# Nanobody replacements against an annelid IRF tryptophan pentad repeat domain

The target is an interferon regulatory factor (IRF) tryptophan pentad repeat domain from an annelid; the binder is a nanobody. Residue numbers run sequentially along each chain.

Target sequence: MLLRPWLELHLETGDVPGLEWVDRSRSMFRILWKHRSKGNWTSLHGAVFVEWAKNTGRYSDNMDSRPNYAHLKTRLRCAINKAPDIEEVESLTNMRAYEPFKVYKFLPKPG

Starting binder sequence: DVQLVESGGGLVQPGGSLRLSCAASESIAGIPYLAWYRQGPGEQRELVAVISSAGTPKYADSVKGRFTISRDNAKNMVYLLMSNLRPEDTAVYYCNRFSGDPWGQGTQVTVSS

The predicted pose of the binder on its target:
């Protein structure tokens, strides 16, 4: 599934911890973005990166080792950066929050 | 801004059970994730369990199989059923949106023989 449809599906179903709408008009969403080195980090903080990796075939529960969460986070970040219809809302992003997060908005699709 | 108030803490022996409650000031039906956190002496608050609006729970490894998170949208309540309690579960427990701010006063759980 492509990135924007994947995001919209999971924002609607509410089944990926750390991925949620932040506005009533459902135009902006946030993704938890906690650094793995934080003392209170848990695998729940990496759920969105793992689920994206599963969607793209880069991870499965059958793998012999723990996920490389930093790598999977980078993969999602790069996918978002390449998406012409998704933009970070830096004024609402809060990396100093107790649960750090980035806020994004959907733009009208090109075309 | 929803207010969340924790209750149900207490003193319990190892192996015991306890049910924590979290009362919301307004409807929780539209809140996509509700969570329980805990903070032991001298520690940072840690995520214990999260429950989605679809009712799907997820747990930290340290409590998996022993704790059950649930939500009752009709009563605006979130619960944490804790079973087979251990001394290391001693903490102040907090209910929160999966945002971490603002925090309530929490409810103290003490597991001691």
């Amino acid at each position: 599934m492509l990135l924007r449809p994947w995001l919209e599906l999971h924002l609607e179903t509410g089944d990926v911890p750390g991925l949620e709408w932040v506005d009533r008009s459902r135009s902006m969403f946030r993704i938890l973005w906690k650094h793995r080195s934080k003392g209170n980090w848990t695998s729940l903080h990496g759920a969105v990166f793992v689920e994206w990796a599963k969607n793209t075939g880069r991870y499965s529960d059958n793998m012999d080792s723990r996920p490389n969460y930093a790598h999977l986070k980078t993969r999602l970040r790069c996918a978002i950066n390449k998406a012409p219809d998704i933009e970070e809302v830096e004024s609402l992003t809060n990396m100093r929050a107790y649960e750090p997060f980035k806020v994004y908005k959907f733009l009208p699709k090109p075309g | 801004d929803v207010q969340l108030v924790e209750s149900g803490g207490g003193l319990v022996q190892p192996g015991g059970s306890l049910r924590l409650s979290c009362a919301a000031s307004e409807s929780i039906a539209g809140i996509p994730y509700l969570a329980w956190y805990r903070q032991g002496p001298g520690e940072q608050r840690e995520l214990v369990a999260v429950i989605s609006s679809a009712g799907t729970p997820k747990y930290a490894d340290s409590v998996k199989g022993r704790f059950t998170i649930s939500r009752d949208n009709a009563k605006n309540m979130v619960y944490l059923l804790m079973s087979n309690l251990r001394p290391e579960d001693t903490a102040v427990y907090y209910c929160n949106r999966f945002s971490g701010d603002p925090w309530g006063q929490g409810t103290q759980v003490t597991v001691s023989s």

In the starting design, CDR1 and CDR3 flank a target loop, Gly14 to Gly18. Binder Tyr33 packs there and hydrogen-bonds through its side chain to the backbone of target Gly14 and Val16. Binder Pro32 packs on target Glu20, and binder Phe98 on target Pro17, Gly18 and Leu32. In CDR2, binder Val50 and Lys58 pack on target Pro17, and Lys58 also reaches target Leu44. Framework residues Tyr37, Arg45, Leu47 and Trp103 hold the other edge, around target Leu44, His45, Tyr98 and Glu99.

All structures and effects here are computed from interface models; none has been measured by experiment.

## 1. Tyr33Glu + Ser53Asp + Asp101Tyr

These replacements fall in CDR1, CDR2 and CDR3 of the starting design. Tyr33 makes the loop contacts described above and also packs on target Glu20. Ser53 has no steady target contact, and Asp101 only grazes target Ala97 and Tyr98. The mutant is a much poorer predicted binder, and the starting design stands. The model no longer settles on a reliable placement, so new contacts cannot be read. One plausible factor is the negative charge Glu33 brings close to target Glu20.

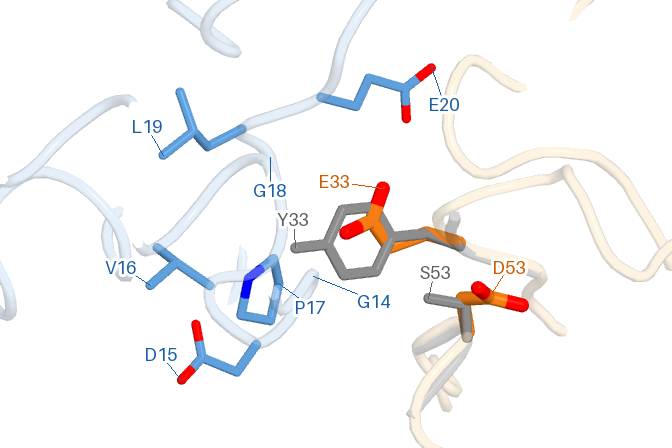
Close-up of Tyr33Glu and Ser53Asp laid onto the earlier design's pose, with the old side chains gray, the new ones orange and target residues Gly14 to Glu20 blue. Dashes in these pictures mark polar contacts in a single prediction; the discussion ignores those that don't recur across predictions.

## 2. Ser52Asn + Arg97Lys + Gly100Leu

All three binder residues touch the target only lightly: Ser52 in CDR2 meets target Gly14, while Arg97 and Gly100 in CDR3 meet target Glu20 and target Tyr98 and Glu99, respectively. Predicted binding is far weaker, and none of the replacements is kept. The binding pose is again unreliable. The old contacts do not show which replacement is responsible; Arg97Lys even preserves the positive charge.

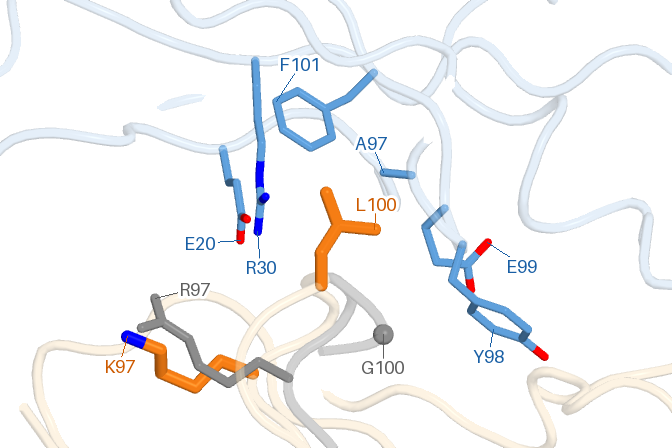
Close-up of Gly100Leu and Arg97Lys, with target residues Glu20, Arg30, Ala97, Tyr98, Glu99 and Phe101.

## 3. Pro32Asn + Lys58Glu + Phe98Leu

Here each binder residue has a real contact to lose. Pro32 packs on target Glu20, and Lys58 on target Pro17 and Leu44. Phe98 packs on target Pro17, Gly18 and Leu32, and its backbone hydrogen-bonds to target Arg30. The combination is expected to reduce affinity greatly, so the starting design remains the best design so far. No dependable pose emerges. Leucine is nonpolar but lacks the aromatic ring of Phe98, which may contribute to the loss.

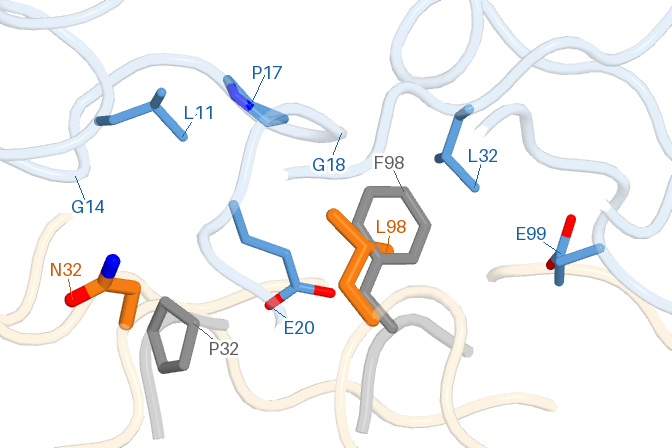
Close-up of Phe98Leu and Pro32Asn, with target residues Leu11, Gly14, Pro17, Gly18, Glu20, Leu32 and Glu99.

## 4. Tyr33His + Gly100Tyr + Asp101Pro

Position 33 changes again, this time to histidine, together with two CDR3 neighbors that make only slight contacts near target Tyr98. Tyr33 still holds the target's Gly14 to Gly18 loop in the design being altered. This mutant is a far poorer predicted binder and is set aside. Its placement on the target is uncertain. Gly100 has now been replaced by two much larger residues, leucine and tyrosine, in failing combinations, so added bulk there may be a problem.

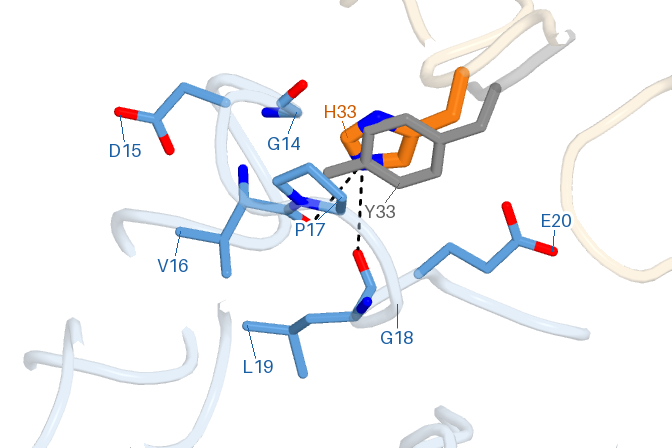
Close-up of Tyr33His, with target residues Gly14 to Glu20.

## 5. Tyr33Gln + Ser99Leu

Tyr33 is replaced by glutamine, and Ser99 in CDR3, which merely brushes target Arg30 and Glu99, by leucine. Predicted binding is stronger than for the starting design, so both replacements are carried forward. The Gln33 side chain hydrogen-bonds to the backbone of target Gly14, Val16, Gly18 and Leu19, and packs on target Pro17. Leu99 packs on target Gly18, Glu20, Arg30, Leu32 and Glu99, and its backbone bonds to target Arg30. Phe98 gives up its own backbone bond to that residue. The gain plausibly reflects added nonpolar contact from Leu99 alongside polar contacts kept by Gln33, though the two are not separated.

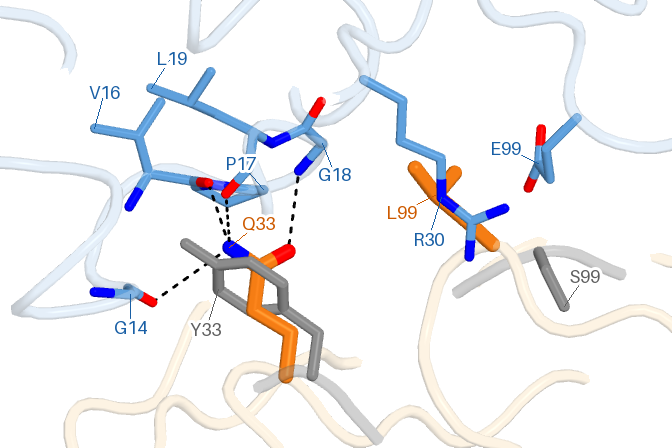
Close-up of Tyr33Gln and Ser99Leu, with target residues Gly14, Val16, Pro17, Gly18, Leu19, Arg30 and Glu99.

## 6. Gln33Leu + Arg97Asn + Phe98Pro

In the best design so far, Gln33 carries the hydrogen bonds just described. Arg97 forms a salt bridge with target Glu20, although it also sits near the like-charged target Arg30, and Phe98 packs on target Pro17, Gly18 and Leu32. Replacing all three is expected to reduce affinity sharply, and the design from before is retained. The model offers no trustworthy pose. Leucine cannot replace glutamine's side-chain hydrogen bonds, a likely part of the loss.

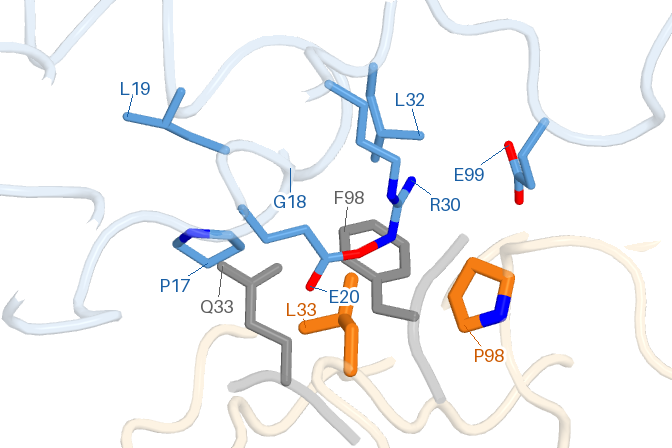
Close-up of Gln33Leu and Phe98Pro, with target residues Pro17, Gly18, Leu19, Glu20, Arg30, Leu32 and Glu99.

## 7. Ser52Asp + Lys58Val + Phe98Val

Two CDR2 replacements accompany one in CDR3. Ser52 lies lightly against target Gly14 and Asp15, Lys58 packs on target Pro17, and Phe98 fills the area formed by target Pro17, Gly18 and Leu32. The result is a much poorer predicted binder, and the three are dropped. No clear pose survives. Valine offers less nonpolar surface than phenylalanine, which may weaken the contact at position 98.

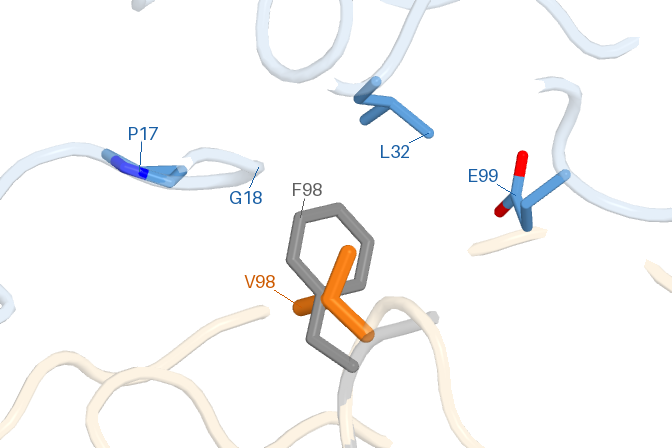
Close-up of Phe98Val, with target residues Pro17, Gly18, Leu32 and Glu99.

## 8. Pro32Leu + Val50Ile + Ser53His

Pro32 packs on target Glu20, while Val50 and Ser53 in CDR2 have only passing contact with target Leu44 and Thr13. The mutant shows weaker predicted binding, a plain loss, and is not adopted. Yet contacts increase: Leu32 packs on target Glu20 and Trp21, Ile50 on target Pro17 and Leu44, and His53 lightly meets target Glu12, Thr13 and Gly14. The contacts therefore do not explain the decline.

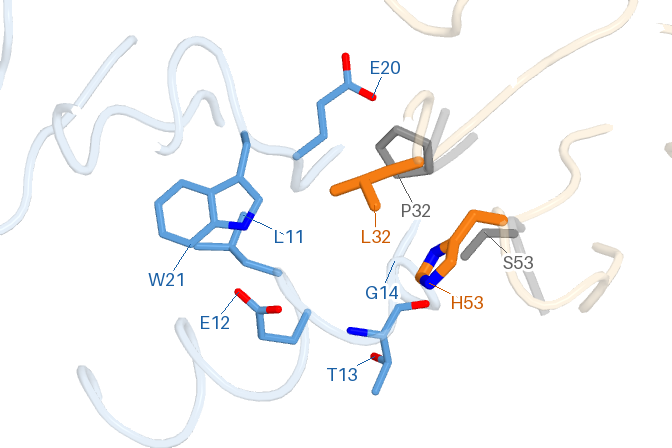
Close-up of Pro32Leu and Ser53His, with target residues Leu11, Glu12, Thr13, Gly14, Glu20 and Trp21.

## 9. Pro32Asn + Thr56Ile + Lys58Phe

Pro32Asn returns, now with two CDR2 replacements. Pro32 packs on target Glu20, Lys58 packs on target Pro17, and Thr56 has no steady partner. This is a better predicted binder than the best design so far, and all three replacements are carried forward. Asn32 touches target Glu20 only lightly, but Ile56 packs on target Asp15 and Phe58 on target Asp15 and Pro17. Unchanged Ser52 gains a side-chain hydrogen bond to the backbone of target Gly14. Nonpolar surface from Phe58 against target Pro17 is a plausible source of the gain, but no single replacement is isolated.

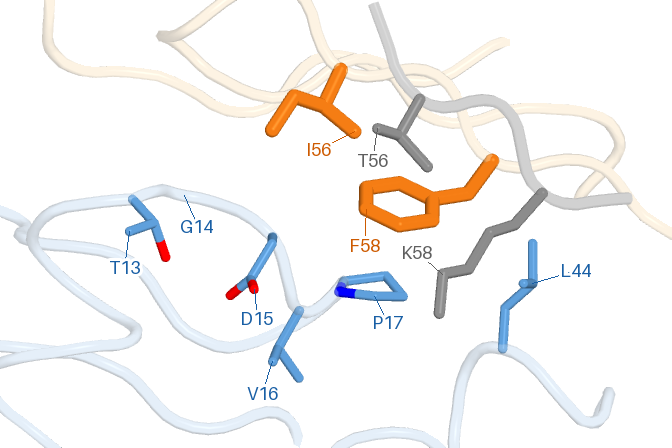
Close-up of Lys58Phe and Thr56Ile, with target residues Thr13, Gly14, Asp15, Val16, Pro17 and Leu44.

## 10. Gln33Met + Phe58Trp + Phe98Tyr

Gln33 now hydrogen-bonds through its side chain to the backbone of target Val16, Gly18 and Leu19, and through its own backbone to target Glu20. Phe58 packs on target Asp15 and Pro17, and Phe98 on target Leu32 and Glu99. Predicted affinity drops heavily in the mutant, leaving the best design so far in place. Its pose cannot be trusted. Methionine, like leucine, lacks the polar group that lets glutamine make those side-chain bonds, a probable contributor.

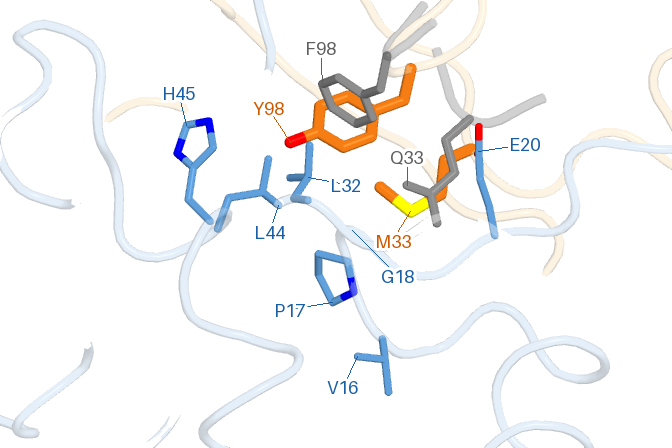
Close-up of Gln33Met and Phe98Tyr, with target residues Val16, Pro17, Gly18, Glu20, Leu32, Leu44 and His45.

## 11. Asn32Asp + Gln33Leu + Tyr59Asp

Gln33 makes the same hydrogen bonds as before, Asn32 lies lightly against target Glu20, and Tyr59 in CDR2 grazes target Leu44. Together the replacements are expected to reduce affinity by a large margin, and none is retained. The binder again lacks a definite placement. Asp32 would add negative charge beside target Glu20, a reasonable suspect, but Gln33Leu has also appeared in an earlier failing mutant.

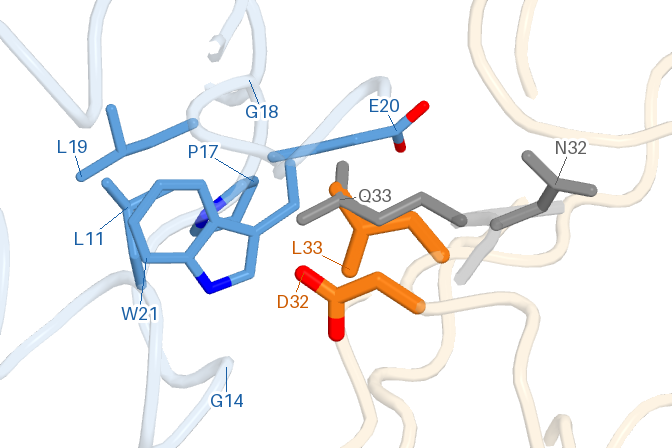
Close-up of Gln33Leu and Asn32Asp, with target residues Leu11, Gly14, Pro17, Gly18, Leu19, Glu20 and Trp21.

## 12. Ala54Arg + Phe58Asp + Phe98Leu

Ala54 in CDR2 barely meets target Thr13. Phe58 packs on target Asp15 and Pro17, and Phe98 on target Leu32 and Glu99. The mutant is a poorer predicted binder by a plain margin, so the earlier design is kept. Arg54 packs on target Thr13, Asp58 on target Pro17 and Leu44, and Leu98 on target Pro17 alone. Several backbone hydrogen bonds appear, but Ser52 loses its bond to target Gly14 and Trp103 its packing on target Tyr98. Exchanging an aromatic ring for a negative charge near target Asp15 may hurt.

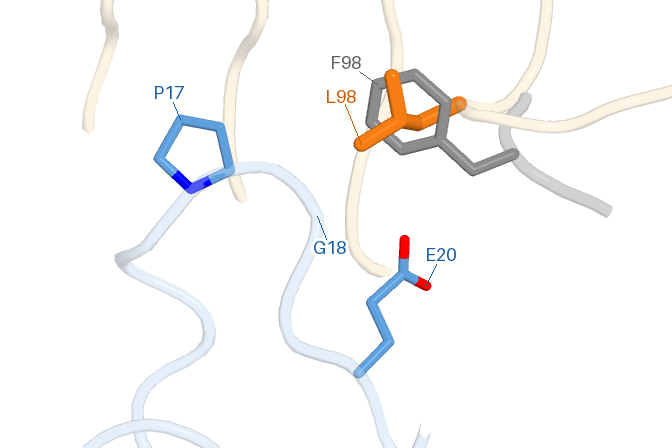
Close-up of Phe98Leu, with the old binder laid onto the new pose and target residues Pro17, Gly18 and Glu20.

## 13. Ile31Leu + Ser52Trp

Ile31 in CDR1 packs on target Asp23 and Arg24, and the Ser52 side chain hydrogen-bonds to the backbone of target Gly14. Predicted binding is far weaker after these replacements, and the best design so far does not change. The pose becomes unreliable. Ile31Leu is a mild exchange between nonpolar residues, whereas tryptophan is much larger than serine and may not fit at position 52.

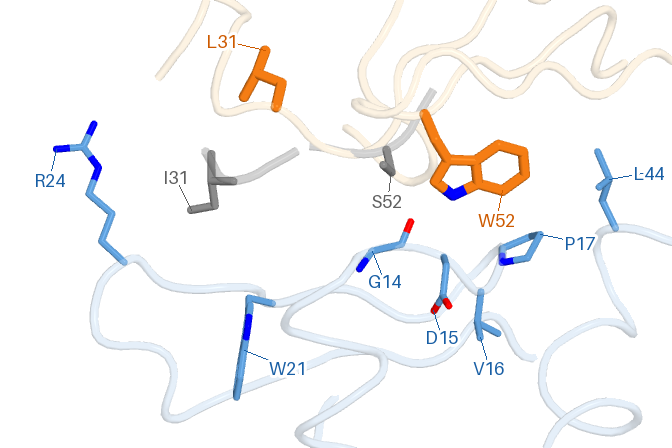
Close-up of Ser52Trp and Ile31Leu, with target residues Gly14, Asp15, Val16, Pro17, Trp21, Arg24 and Leu44.

## 14. Val50Ile + Ala54Ser

Both CDR2 residues have slight contacts, Val50 with target Leu44 and Ala54 with target Thr13. Predicted binding is essentially unchanged, and the replacements are not carried forward. Ile50 packs on target Leu44, and the Ser54 side chain hydrogen-bonds to the backbone of target Thr13. These additions bring no clear benefit, and the contacts do not show why.

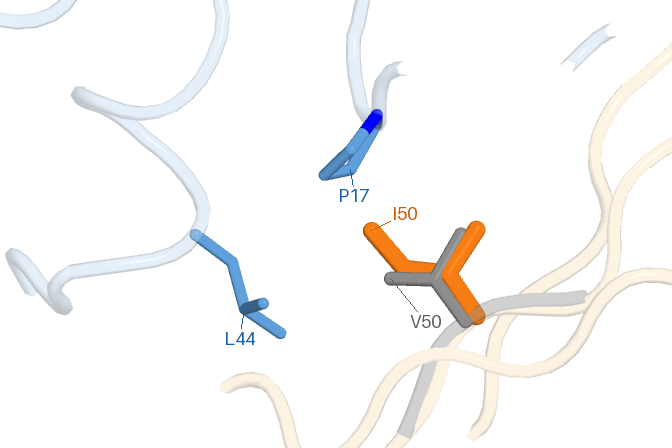
Close-up of Val50Ile, with target residues Pro17 and Leu44.

## 15. Ser27Pro + Ile31Leu + Asp101Gly

Ile31Leu reappears with one further CDR1 replacement and one in CDR3. Ile31 packs on target Asp23 and Arg24; Ser27 and Asp101 have no steady target contact. The mutant is expected to enhance affinity by a plain margin, and all three replacements join the best design so far. None of the new residues makes a steady contact, and Leu31 even loses the packing of Ile31. The interface therefore does not account for the gain, which cannot be assigned to one replacement.

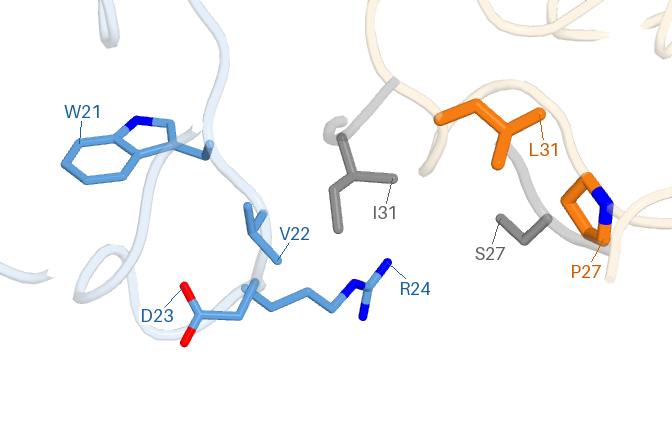
Close-up of Ile31Leu and Ser27Pro, with target residues Trp21, Val22, Asp23 and Arg24.

## 16. Phe58Leu + Leu99Asp

Phe58 packs on target Asp15, Pro17 and Leu44. Leu99 packs on target Gly18, Glu20, Arg30 and Leu32, with a backbone hydrogen bond to target Arg30. This mutant is a much poorer predicted binder and goes no further. Its pose is no longer well defined. Aspartate gives up nonpolar contact with target Leu32 and puts a negative charge near target Glu20, a likely reason for much of the loss.

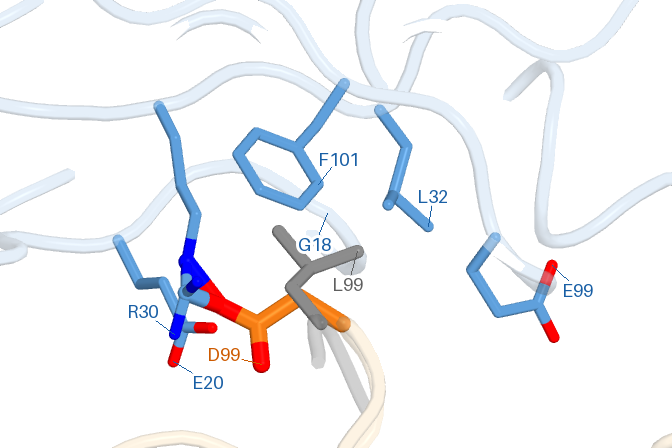
Close-up of Leu99Asp, with target residues Gly18, Glu20, Arg30, Leu32, Glu99 and Phe101.

## 17. Gln33Glu + Tyr59Gln

Gln33 retains its hydrogen bonds to the target's backbone and its packing on target Pro17, while Tyr59 lightly touches target Leu44. The replacements are expected to reduce affinity plainly, and the best design so far stays as it is. Glu33 still packs on target Pro17 and bonds to the backbone of target Gly18, but its side-chain bonds to target Val16 and Leu19 are gone. Gln59 contacts target Leu44 as slightly as tyrosine did. Repulsion between Glu33 and the nearby target Glu20 is the probable cost.

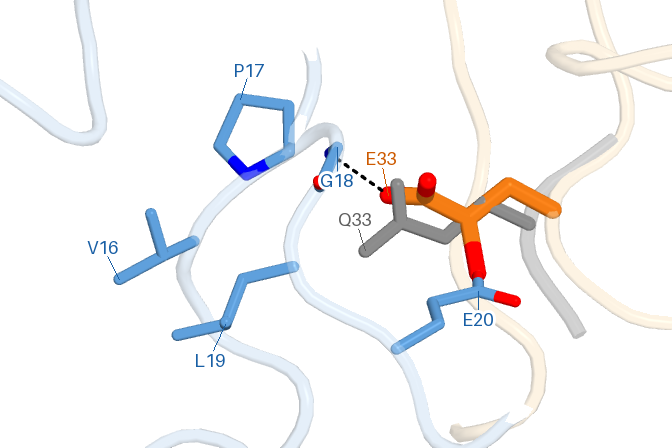
Close-up of Gln33Glu, with target residues Val16, Pro17, Gly18, Leu19 and Glu20.

## 18. Ile56Val + Phe98Asn

Ile56 packs on target Asp15, and Phe98 on target Pro17, Gly18, Leu32 and Glu99. With both replaced, predicted binding is far weaker, and neither replacement is kept. Val56 has no steady contact, and Asn98 only skims target Arg30. Nearby, Phe58 loses target Leu44, and Leu99 loses target Gly18 and Glu20. Asparagine is smaller and polar, so it probably cannot replace the nonpolar packing of Phe98.

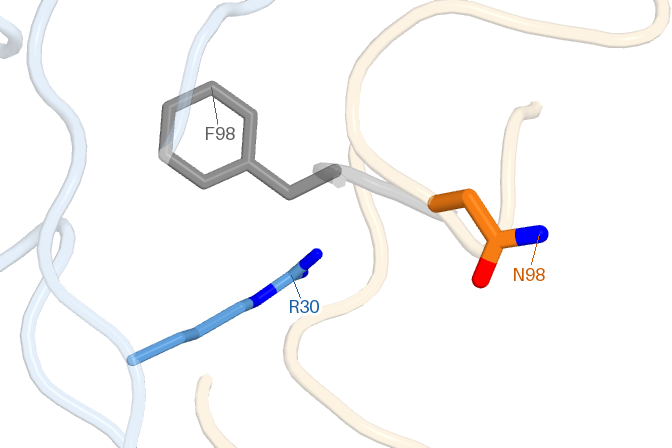
Close-up of Phe98Asn, with the old binder laid onto the new pose and target residue Arg30.

## 19. Val50Trp + Phe98Asn

Phe98Asn is paired here with a large aromatic residue at position 50, where valine only grazes target Leu44. Phe98 packs on the same four target residues as before. The pair makes a far poorer predicted binder, and the best design so far is unchanged. Trp50 packs on target Pro17, Gly18, Leu32 and Leu44, while Asn98 has only faint contacts with target Arg30, Leu32 and Glu99. Gln33 no longer packs on target Pro17, nor Leu99 on target Gly18. Trp50 apparently does not make up for the nonpolar contact lost with Phe98.

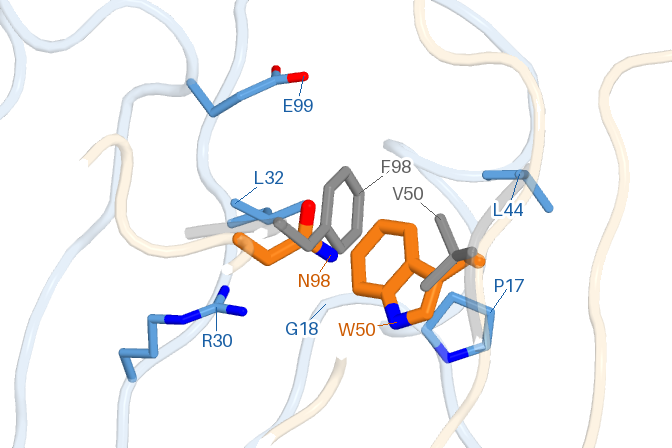
Close-up of Phe98Asn and Val50Trp, with target residues Pro17, Gly18, Arg30, Leu32, Leu44 and Glu99.

## Final design and what this target wants

The best design overall is the Ser27Pro + Ile31Leu + Asp101Gly mutant, which also carries Pro32Asn, Tyr33Gln, Thr56Ile, Lys58Phe and Ser99Leu. It is a far better predicted binder than the starting design.

Final binder sequence: DVQLVESGGGLVQPGGSLRLSCAASEPIAGLNQLAWYRQGPGEQRELVAVISSAGIPFYADSVKGRFTISRDNAKNMVYLLMSNLRPEDTAVYYCNRFLGGPWGQGTQVTVSS

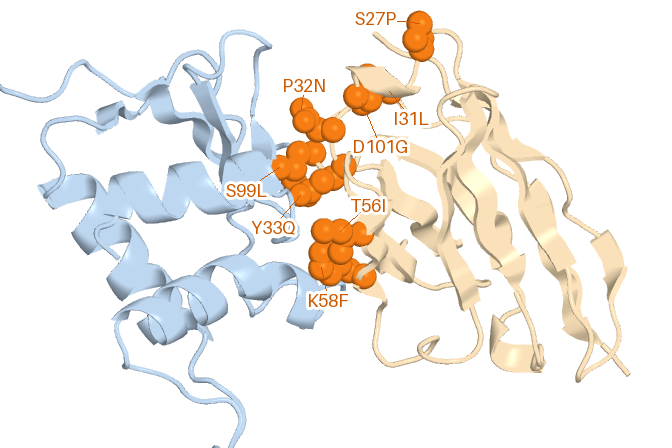
The whole final complex, with the target pale blue, the binder pale orange and the side chains that differ from the start shown as orange spheres.

The predictions favor a polar, uncharged glutamine at binder position 33, where it can hydrogen-bond to the backbone of the target's loop and adjoining strand. Glutamate, histidine, leucine and methionine all appear only in weaker mutants. At position 98 they favor phenylalanine against target Pro17, Gly18 and Leu32: every mutant that replaces it is weaker, though always with other changes. Leucine at position 99 suits the neighboring surface, whereas aspartate there appears in a failing pair.

In CDR2, phenylalanine at position 58 and isoleucine at position 56 accompany a gain, packing beside target Asp15 and Pro17. Serine at position 52 is worth keeping for its bond to target Gly14, since asparagine, aspartate and tryptophan all occur in failing combinations. The unaltered framework residues Tyr37, Gln44, Arg45, Leu47 and Trp103 support the other edge.

The predictions advise against extra negative charge near target Asp15 and Glu20, and against bulk at position 100. Most replacements were tested together, so these preferences are firmer for the combinations than for any residue alone. Added contacts are also no guarantee: some mutants gain them without improving, and the last improvement comes without any new steady contact from the replaced residues.